Biochemist: The target is a cupin from Pseudomonadota, possibly a single domain of the protein, and the binder is an antibody Fv.

Target: MALDHAQPLDIINVQPLAGKLQDVKTHSLLKTGKLQLMRLVLAADQSVPEHQVPGEITIQCLEGQAVVSTPGLSRTLGAGELMALSGGEPHALKATTAASLLVTILLNP

Starting design: VH: QVQLVQSGAEVKKPGASVKVSCKAFGYTFTSFPIHWVRQAPGQGLEWVGWIVIIYDTKNYAQKFQGRVTMTRDTSISTAYMELSRLRSDDTAVYYCARNRPGGLAIAIWGQGTMVTVSS VL: DIQMTQSPSSVSASVGDRVTIACRASESVRSYLNWYQQRPGKAPQLLIYAASSLQSGVPSRFSGSGSGTDFTLTINSLQPEDFATYYCQQSLSVRHTFGGGTKLEIK

Structure prediction before any mutation:
Amino acid sequence: MALDHAQPLDIINVQPLAGKLQDVKTHSLLKTGKLQLMRLVLAADQSVPEHQVPGEITIQCLEGQAVVSTPGLSRTLGAGELMALSGGEPHALKATTAASLLVTILLNP
Amino acid sequence: QVQLVQSGAEVKKPGASVKVSCKAFGYTFTSFPIHWVRQAPGQGLEWVGWIVIIYDTKNYAQKFQGRVTMTRDTSISTAYMELSRLRSDDTAVYYCARNRPGGLAIAIWGQGTMVTVSS
Amino acid sequence: DIQMTQSPSSVSASVGDRVTIACRASESVRSYLNWYQQRPGKAPQLLIYAASSLQSGVPSRFSGSGSGTDFTLTINSLQPEDFATYYCQQSLSVRHTFGGGTKLEIK
């Protein structure tokens, strides 16, 4: 099982890690020239302070709960919920429970 | 207690490359981007680029596109900046830096690494 | 990229004076405008973030104002340690940019 680098056409398992969540660190799932998929693993109360990426990004909660904050807006994501952000949009994350998130990043926009 | 410690001064010839390291202490390395900012002698501050550590995504100032590469090694909490095809006007102090806990302002600066490019 | 223009490029003032330094962005940076102080031979230090918020440990004689494209750093009642170079910096765009600096010198 190659968790860091799937290839196009590979099946990527994004189901909740559940009991294994505490044993897995944030890692890349697939990275091509134009696309990156990551599983973000956050402990309860862990924050990723404000940051930005050039391309459009989606943040999908796979399990647990996390807040996505932008200037003037905070949204809580639960399992199965997803938020998209325009390229360059400053944002922060805070896990309110232990969580894993699927992050999709458009590269080289 | 939060600290960024950079590698030592470098002397290079035109055409060479330099790789500067920046080791992070006292915080969760993956939670914050690392900026690289340079300052030529007697000149102002110039943003070179940043790496968003958690995503391993990079964005470089336009004038450095094609010559700079920013990388990181999360196992040793270290960021790197490599600048290639050096020329004399690349002579500068190179800083790595980290955001304050809230927002995008830079609050933590490394001690700086002097890179001198001379024939 | 967003160009940041500082004025004046230098200013002479006396201890006790009030000084203002301007920073103009080529397009709106909303409130993503930061101010830094740099003394010779030292790394820059953050003074003001988010246009008007005072960084912890910075004396209250420093203040920032503005939004969008026009910003001001004000230093009330200059002290000897305030003679330094000041930089604005926008952090809204993914390609951050600094202003050219304003050198504050003793008269």

Where is the site?

Structural biologist: It spans strands bearing target Met38, Leu40 and Ile105, a loop from Pro49 to Pro54, and another around Pro90. Numbering is sequential along each chain. All structures and outcomes here are computed, not measured.

Biochemist: Could heavy-chain S31D+N59S give a tighter hold?

Structural biologist: No, the predicted hold stays similar. In CDR-H1, position 31 trades a hydrogen bond to the target's Ser47 backbone for one to Gln46, while the shorter Ser59 only grazes target Pro54. Only improvements carry forward, so the start remains the working design.

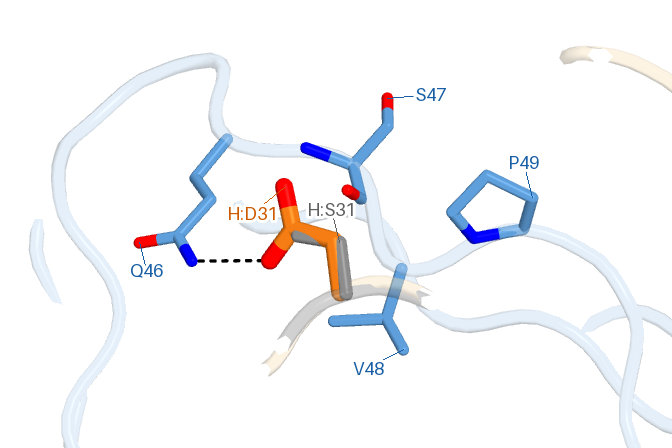
Heavy-chain S31D, with the old side chain gray, the new one orange and target Gln46 to Pro49 blue. Only one of the repeated predictions is pictured each time, with dashes for its possible hydrogen bonds; some don't hold up in repeat predictions, and the text doesn't count them.

Biochemist: Is heavy-chain Y55S beneficial, detrimental or neutral?

Structural biologist: Neutral, by prediction. Serine keeps this CDR-H2 position's backbone hydrogen bond to target Gln36 but gives up a bond to His51 and a broad hydrophobic patch, including Met38, Leu40 and Ile105. The contacts don't explain why that costs so little.

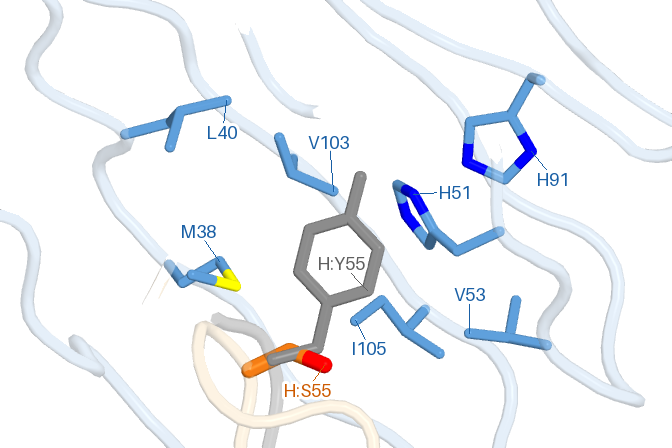
Heavy-chain Y55S with target Met38, Leu40, His51 and Ile105.

Biochemist: Does heavy-chain P33A + light-chain R30W improve binding?

Structural biologist: No, predicted binding is far worse. Beforehand, heavy-chain Pro33 rests against target His51, and light-chain Arg30 skims target Pro71, Glu89 and Pro90. The edited design cannot be placed reliably, so its contacts are unknown.

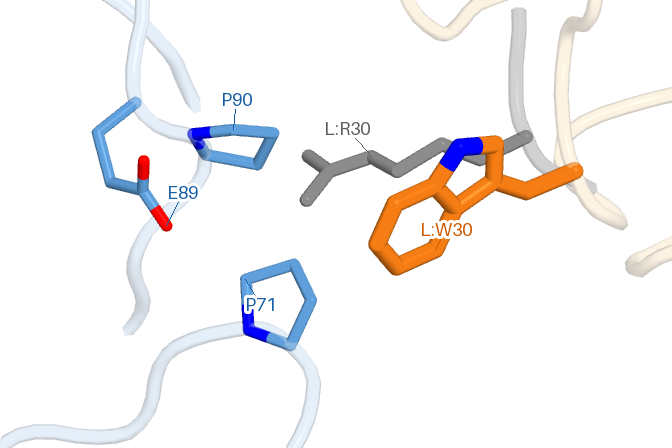
Light-chain R30W with target Pro71, Glu89 and Pro90.

Biochemist: Following light-chain S91E, how does the binder compare with the working design?

Structural biologist: It is predicted to bind worse. Either residue at this CDR-L3 position hardly reaches target Gln52. The cost may come from bringing a charge near the interface without a partner.

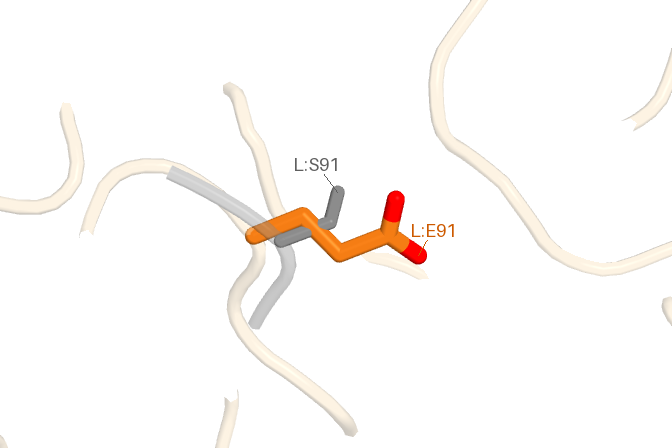
Light-chain S91E, with no target residue close enough to draw.

Biochemist: Does heavy-chain K58M+L104S make the association less stable?

Structural biologist: Yes, far less stable in the prediction, with no trustworthy bound arrangement. Methionine removes a positive charge near target Lys31, which ought to help. I therefore suspect the loss of CDR-H3 Leu104, which lies against target Glu50, His51 and Pro90.

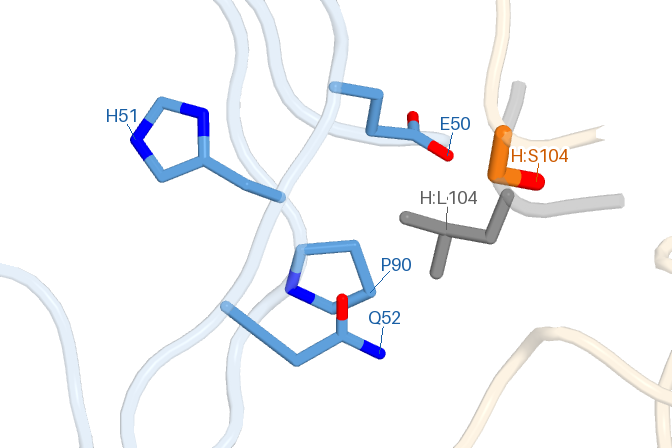
Heavy-chain L104S with target Glu50, His51, Gln52 and Pro90.

Biochemist: Could heavy-chain T57I + light-chain V94T tighten the hold?

Structural biologist: Yes, the modelled hold is tighter, and both edits enter the working design. Heavy-chain Ile57 keeps target Ile105 and also reaches Leu107, while light-chain Thr94 retains target Gln52 and Pro54 but leaves Gly88. Added hydrophobic contact may outweigh several lost contacts with target His51, though either edit could be responsible.

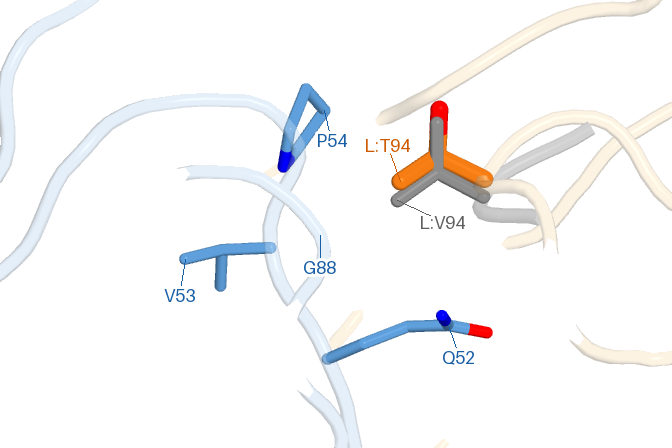
Light-chain V94T with target Gln52, Val53, Pro54 and Gly88.

Biochemist: Does light-chain S91E improve binding on this background?

Structural biologist: No, computed binding again worsens. Glutamate still only brushes target Gln52, and heavy-chain Gly103 loses its backbone hydrogen bond to target Glu50. Repulsion between the two acids is one possibility.

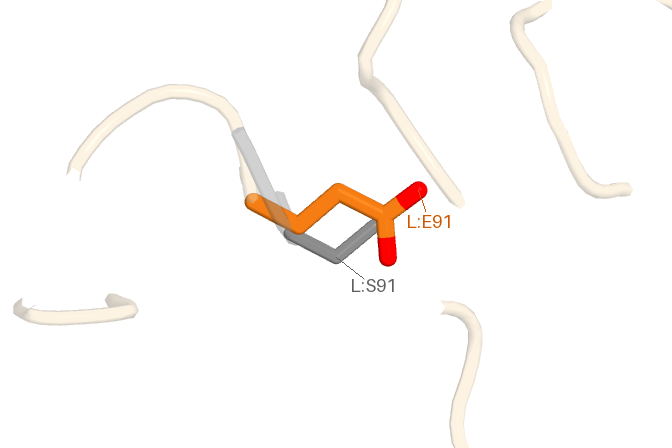
Light-chain S91E, with no target residue within drawing range.

Biochemist: How does the design with heavy-chain I57V + light-chain L92G compare?

Structural biologist: It is predicted to bind better, and both edits stay. Heavy-chain Val57 holds target Ile105 and exchanges Leu107 for Val53. Light-chain Gly92 loses a backbone hydrogen bond to target Gln52, but heavy-chain Tyr55 regains its bond and packing with target His51. Smaller side chains may let the loops settle more comfortably.

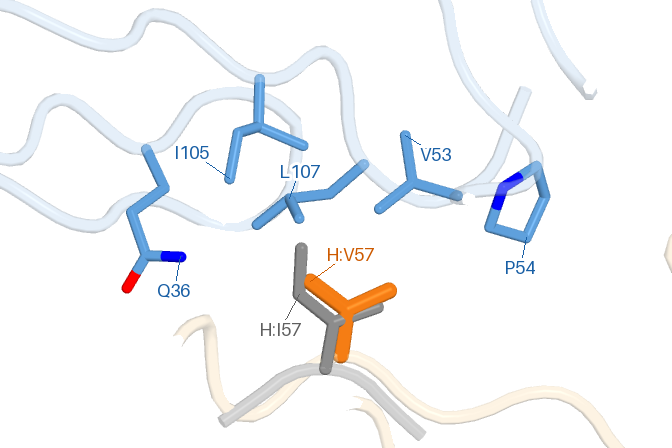
Heavy-chain I57V with target Val53, Ile105 and Leu107.

Biochemist: Does heavy-chain S31D+L104I destabilize the association?

Structural biologist: Yes, predicted stability falls. Asp31 now meets target Pro49, and Ile104 adds target Gln52 to leucine's contacts. However, heavy-chain Pro33 comes off target His51, and heavy-chain Tyr55 loses its hydrogen bond there. Isoleucine branches closer to the backbone, which might disturb the surrounding fit.

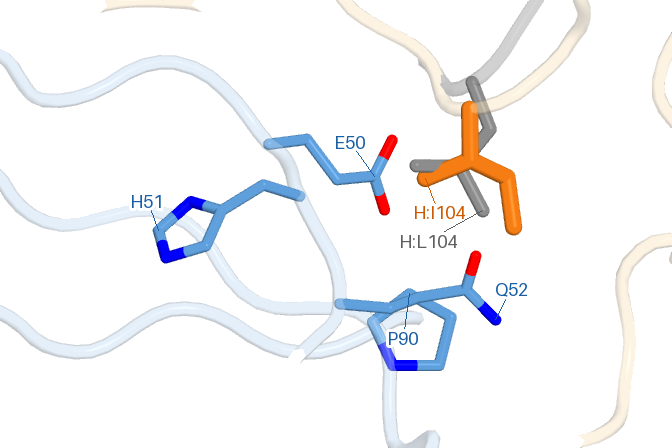
Heavy-chain L104I with target Glu50, His51, Gln52 and Pro90.

Biochemist: Could heavy-chain Y55F + light-chain Y32F give a tighter hold?

Structural biologist: No, a looser hold is expected. Both rings still contact the target, but without hydroxyls they lose their hydrogen bonds to its His51 and Glu50, respectively. Since heavy-chain 55 tolerates serine in the starting design, the light-chain bond seems the likelier cause.

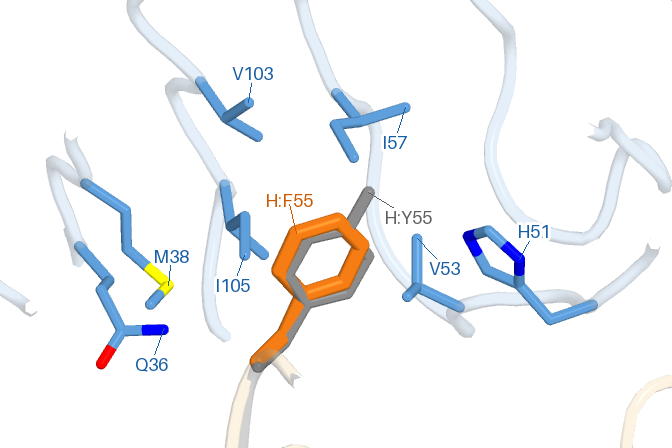
Heavy-chain Y55F with target Gln36, Met38, His51 and Ile105.

Biochemist: Which label fits heavy-chain D56E: beneficial, detrimental or neutral?

Structural biologist: Neutral, as computed. Asp56 in CDR-H2 forms a salt bridge with target Lys31, whereas the longer glutamate makes only glancing contact. That bridge appears dispensable, at least while the negative charge remains.

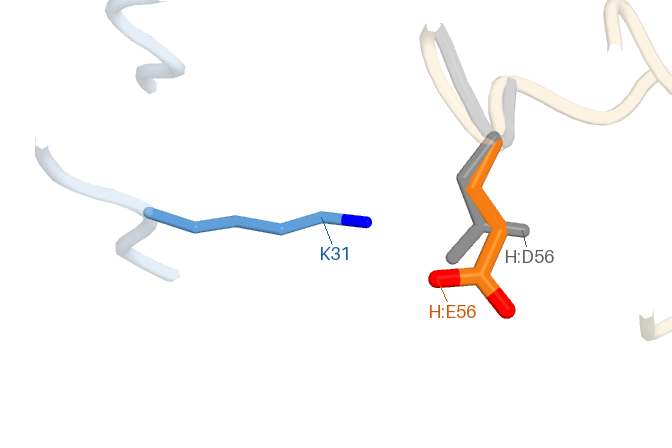
Heavy-chain D56E with target Lys31.

Biochemist: Does heavy-chain G102Y improve binding?

Structural biologist: Yes, predicted binding improves, and the edit joins the working design. Glycine has no lasting target contact, whereas tyrosine lies against target Glu50, and neighboring heavy-chain Pro101 gains a backbone-to-backbone hydrogen bond with that residue. The edit plausibly both adds contact surface and steadies CDR-H3.

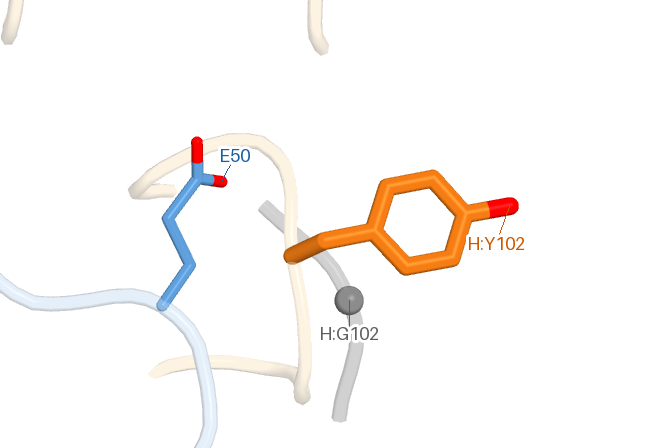
Heavy-chain G102Y with target Glu50.

Biochemist: After heavy-chain F32Y+P101D, how does the binder compare?

Structural biologist: It is expected to bind comparably. Either ring at 32 sits against target Pro49. Asp101 adds contact with that proline and preserves the bond to target Glu50, which uses backbone atoms and so need not depend on the side chain.

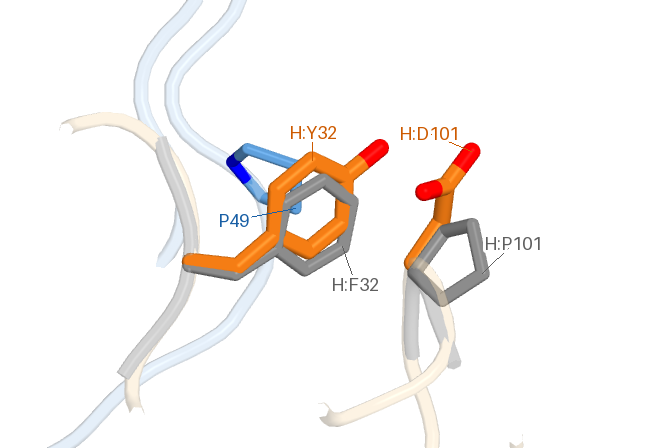
Heavy-chain F32Y+P101D with target Pro49.

Biochemist: Does heavy-chain V57T+I106M make the association less stable?

Structural biologist: Yes, the modelled association weakens. Thr57 keeps target Ile105 and adds Val53, but puts a hydroxyl among these nonpolar groups. Heavy-chain Trp50 also loses target Val53 and Pro54. Neither residue at 106 steadily contacts the target, so any effect there is probably indirect.

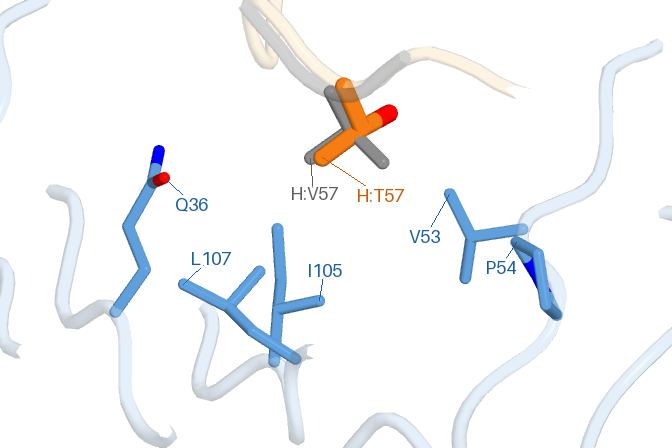
Heavy-chain V57T with target Val53, Pro54 and Ile105.

Biochemist: Could heavy-chain G103A + light-chain Y32V tighten the hold?

Structural biologist: No, the predicted hold is far looser. Both positions lose their hydrogen bonds to target Glu50, as does heavy-chain Pro101, and the short valine no longer reaches target Pro90. The network around that glutamate seems to unravel, though the edits' shares cannot be separated.

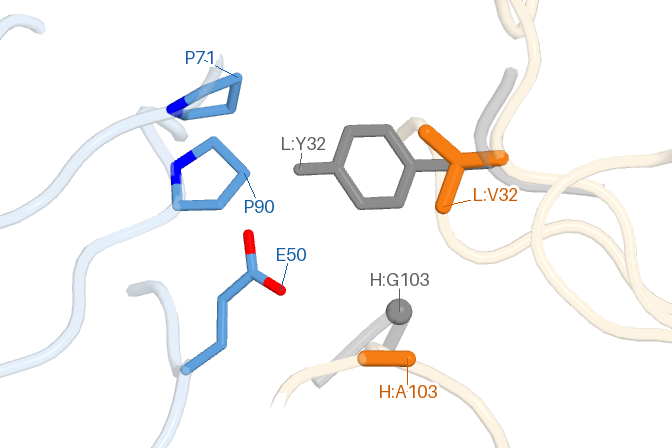
Heavy-chain G103A + light-chain Y32V with target Glu50, Pro71 and Pro90.

Biochemist: Is heavy-chain S31D+P33A beneficial, detrimental or neutral?

Structural biologist: Detrimental, by prediction. Asp31 gains packing with target Pro49, but Ala33 lacks proline's contact with target His51. Losing the proline is the likelier cause, since S31D also occurs in a neutral design, but neither edit appears alone.

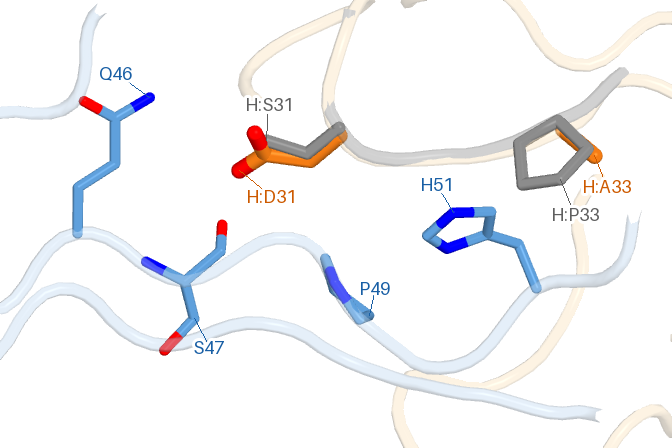
Heavy-chain S31D+P33A with target Gln46, Ser47, Pro49 and His51.

Biochemist: Does heavy-chain D56F+G103N improve binding?

Structural biologist: No, computed binding is far worse. Phe56 forfeits the salt bridge and backbone hydrogen bond to target Lys31. Asn103 loses glycine's backbone bond to target Glu50, and heavy-chain Tyr102 slips off that residue too. Glycine may permit a loop shape that larger residues resist.

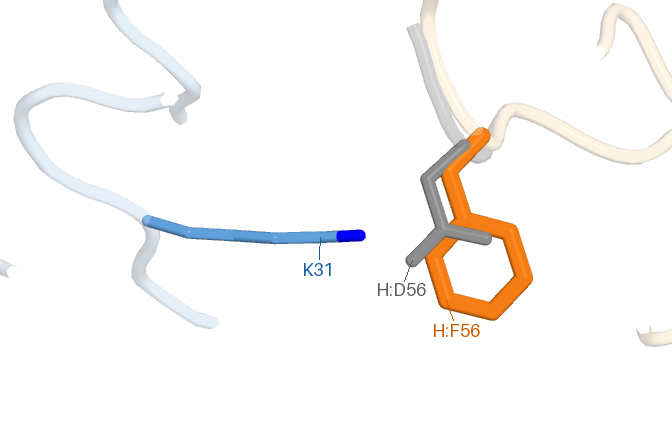
Heavy-chain D56F with target Lys31.

Biochemist: Which design is best overall?

Structural biologist: The one carrying heavy-chain T57V+G102Y and light-chain L92G+V94T. It is predicted to bind far better than the start, with a confidently modelled interface.

Final design: VH: QVQLVQSGAEVKKPGASVKVSCKAFGYTFTSFPIHWVRQAPGQGLEWVGWIVIIYDVKNYAQKFQGRVTMTRDTSISTAYMELSRLRSDDTAVYYCARNRPYGLAIAIWGQGTMVTVSS VL: DIQMTQSPSSVSASVGDRVTIACRASESVRSYLNWYQQRPGKAPQLLIYAASSLQSGVPSRFSGSGSGTDFTLTINSLQPEDFATYYCQQSGSTRHTFGGGTKLEIK

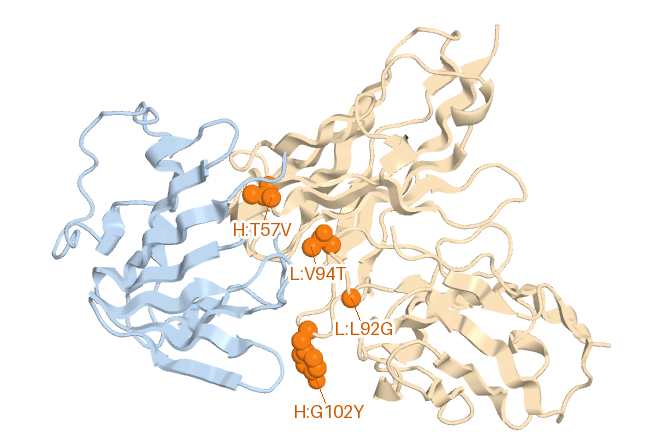
The final complex, with the target pale blue, the binder pale orange and side chains that differ from the start as orange spheres.

Biochemist: So what does this target want from a binder?

Structural biologist: The predictions favor surrounding target Glu50 with heavy-chain Tyr102 and Leu104, backbone hydrogen bonds from heavy-chain 101 and Gly103, and the hydroxyl of light-chain Tyr32. They also favor heavy-chain Pro33 against target His51, a compact nonpolar residue at heavy-chain 57 beside target Ile105, and light-chain Gly92 and Thr94. Of these preferences, only Tyr102 rests on an isolated edit.

Heavy-chain Tyr55 covers the hydrophobic strands and Asp56 pairs with target Lys31, yet serine and glutamate, respectively, are tolerated, so a visible contact need not be essential. The predictions disfavor glutamate at light-chain 91 and, on evidence from paired edits, replacing heavy-chain Pro33, Gly103 or Leu104, or light-chain Tyr32.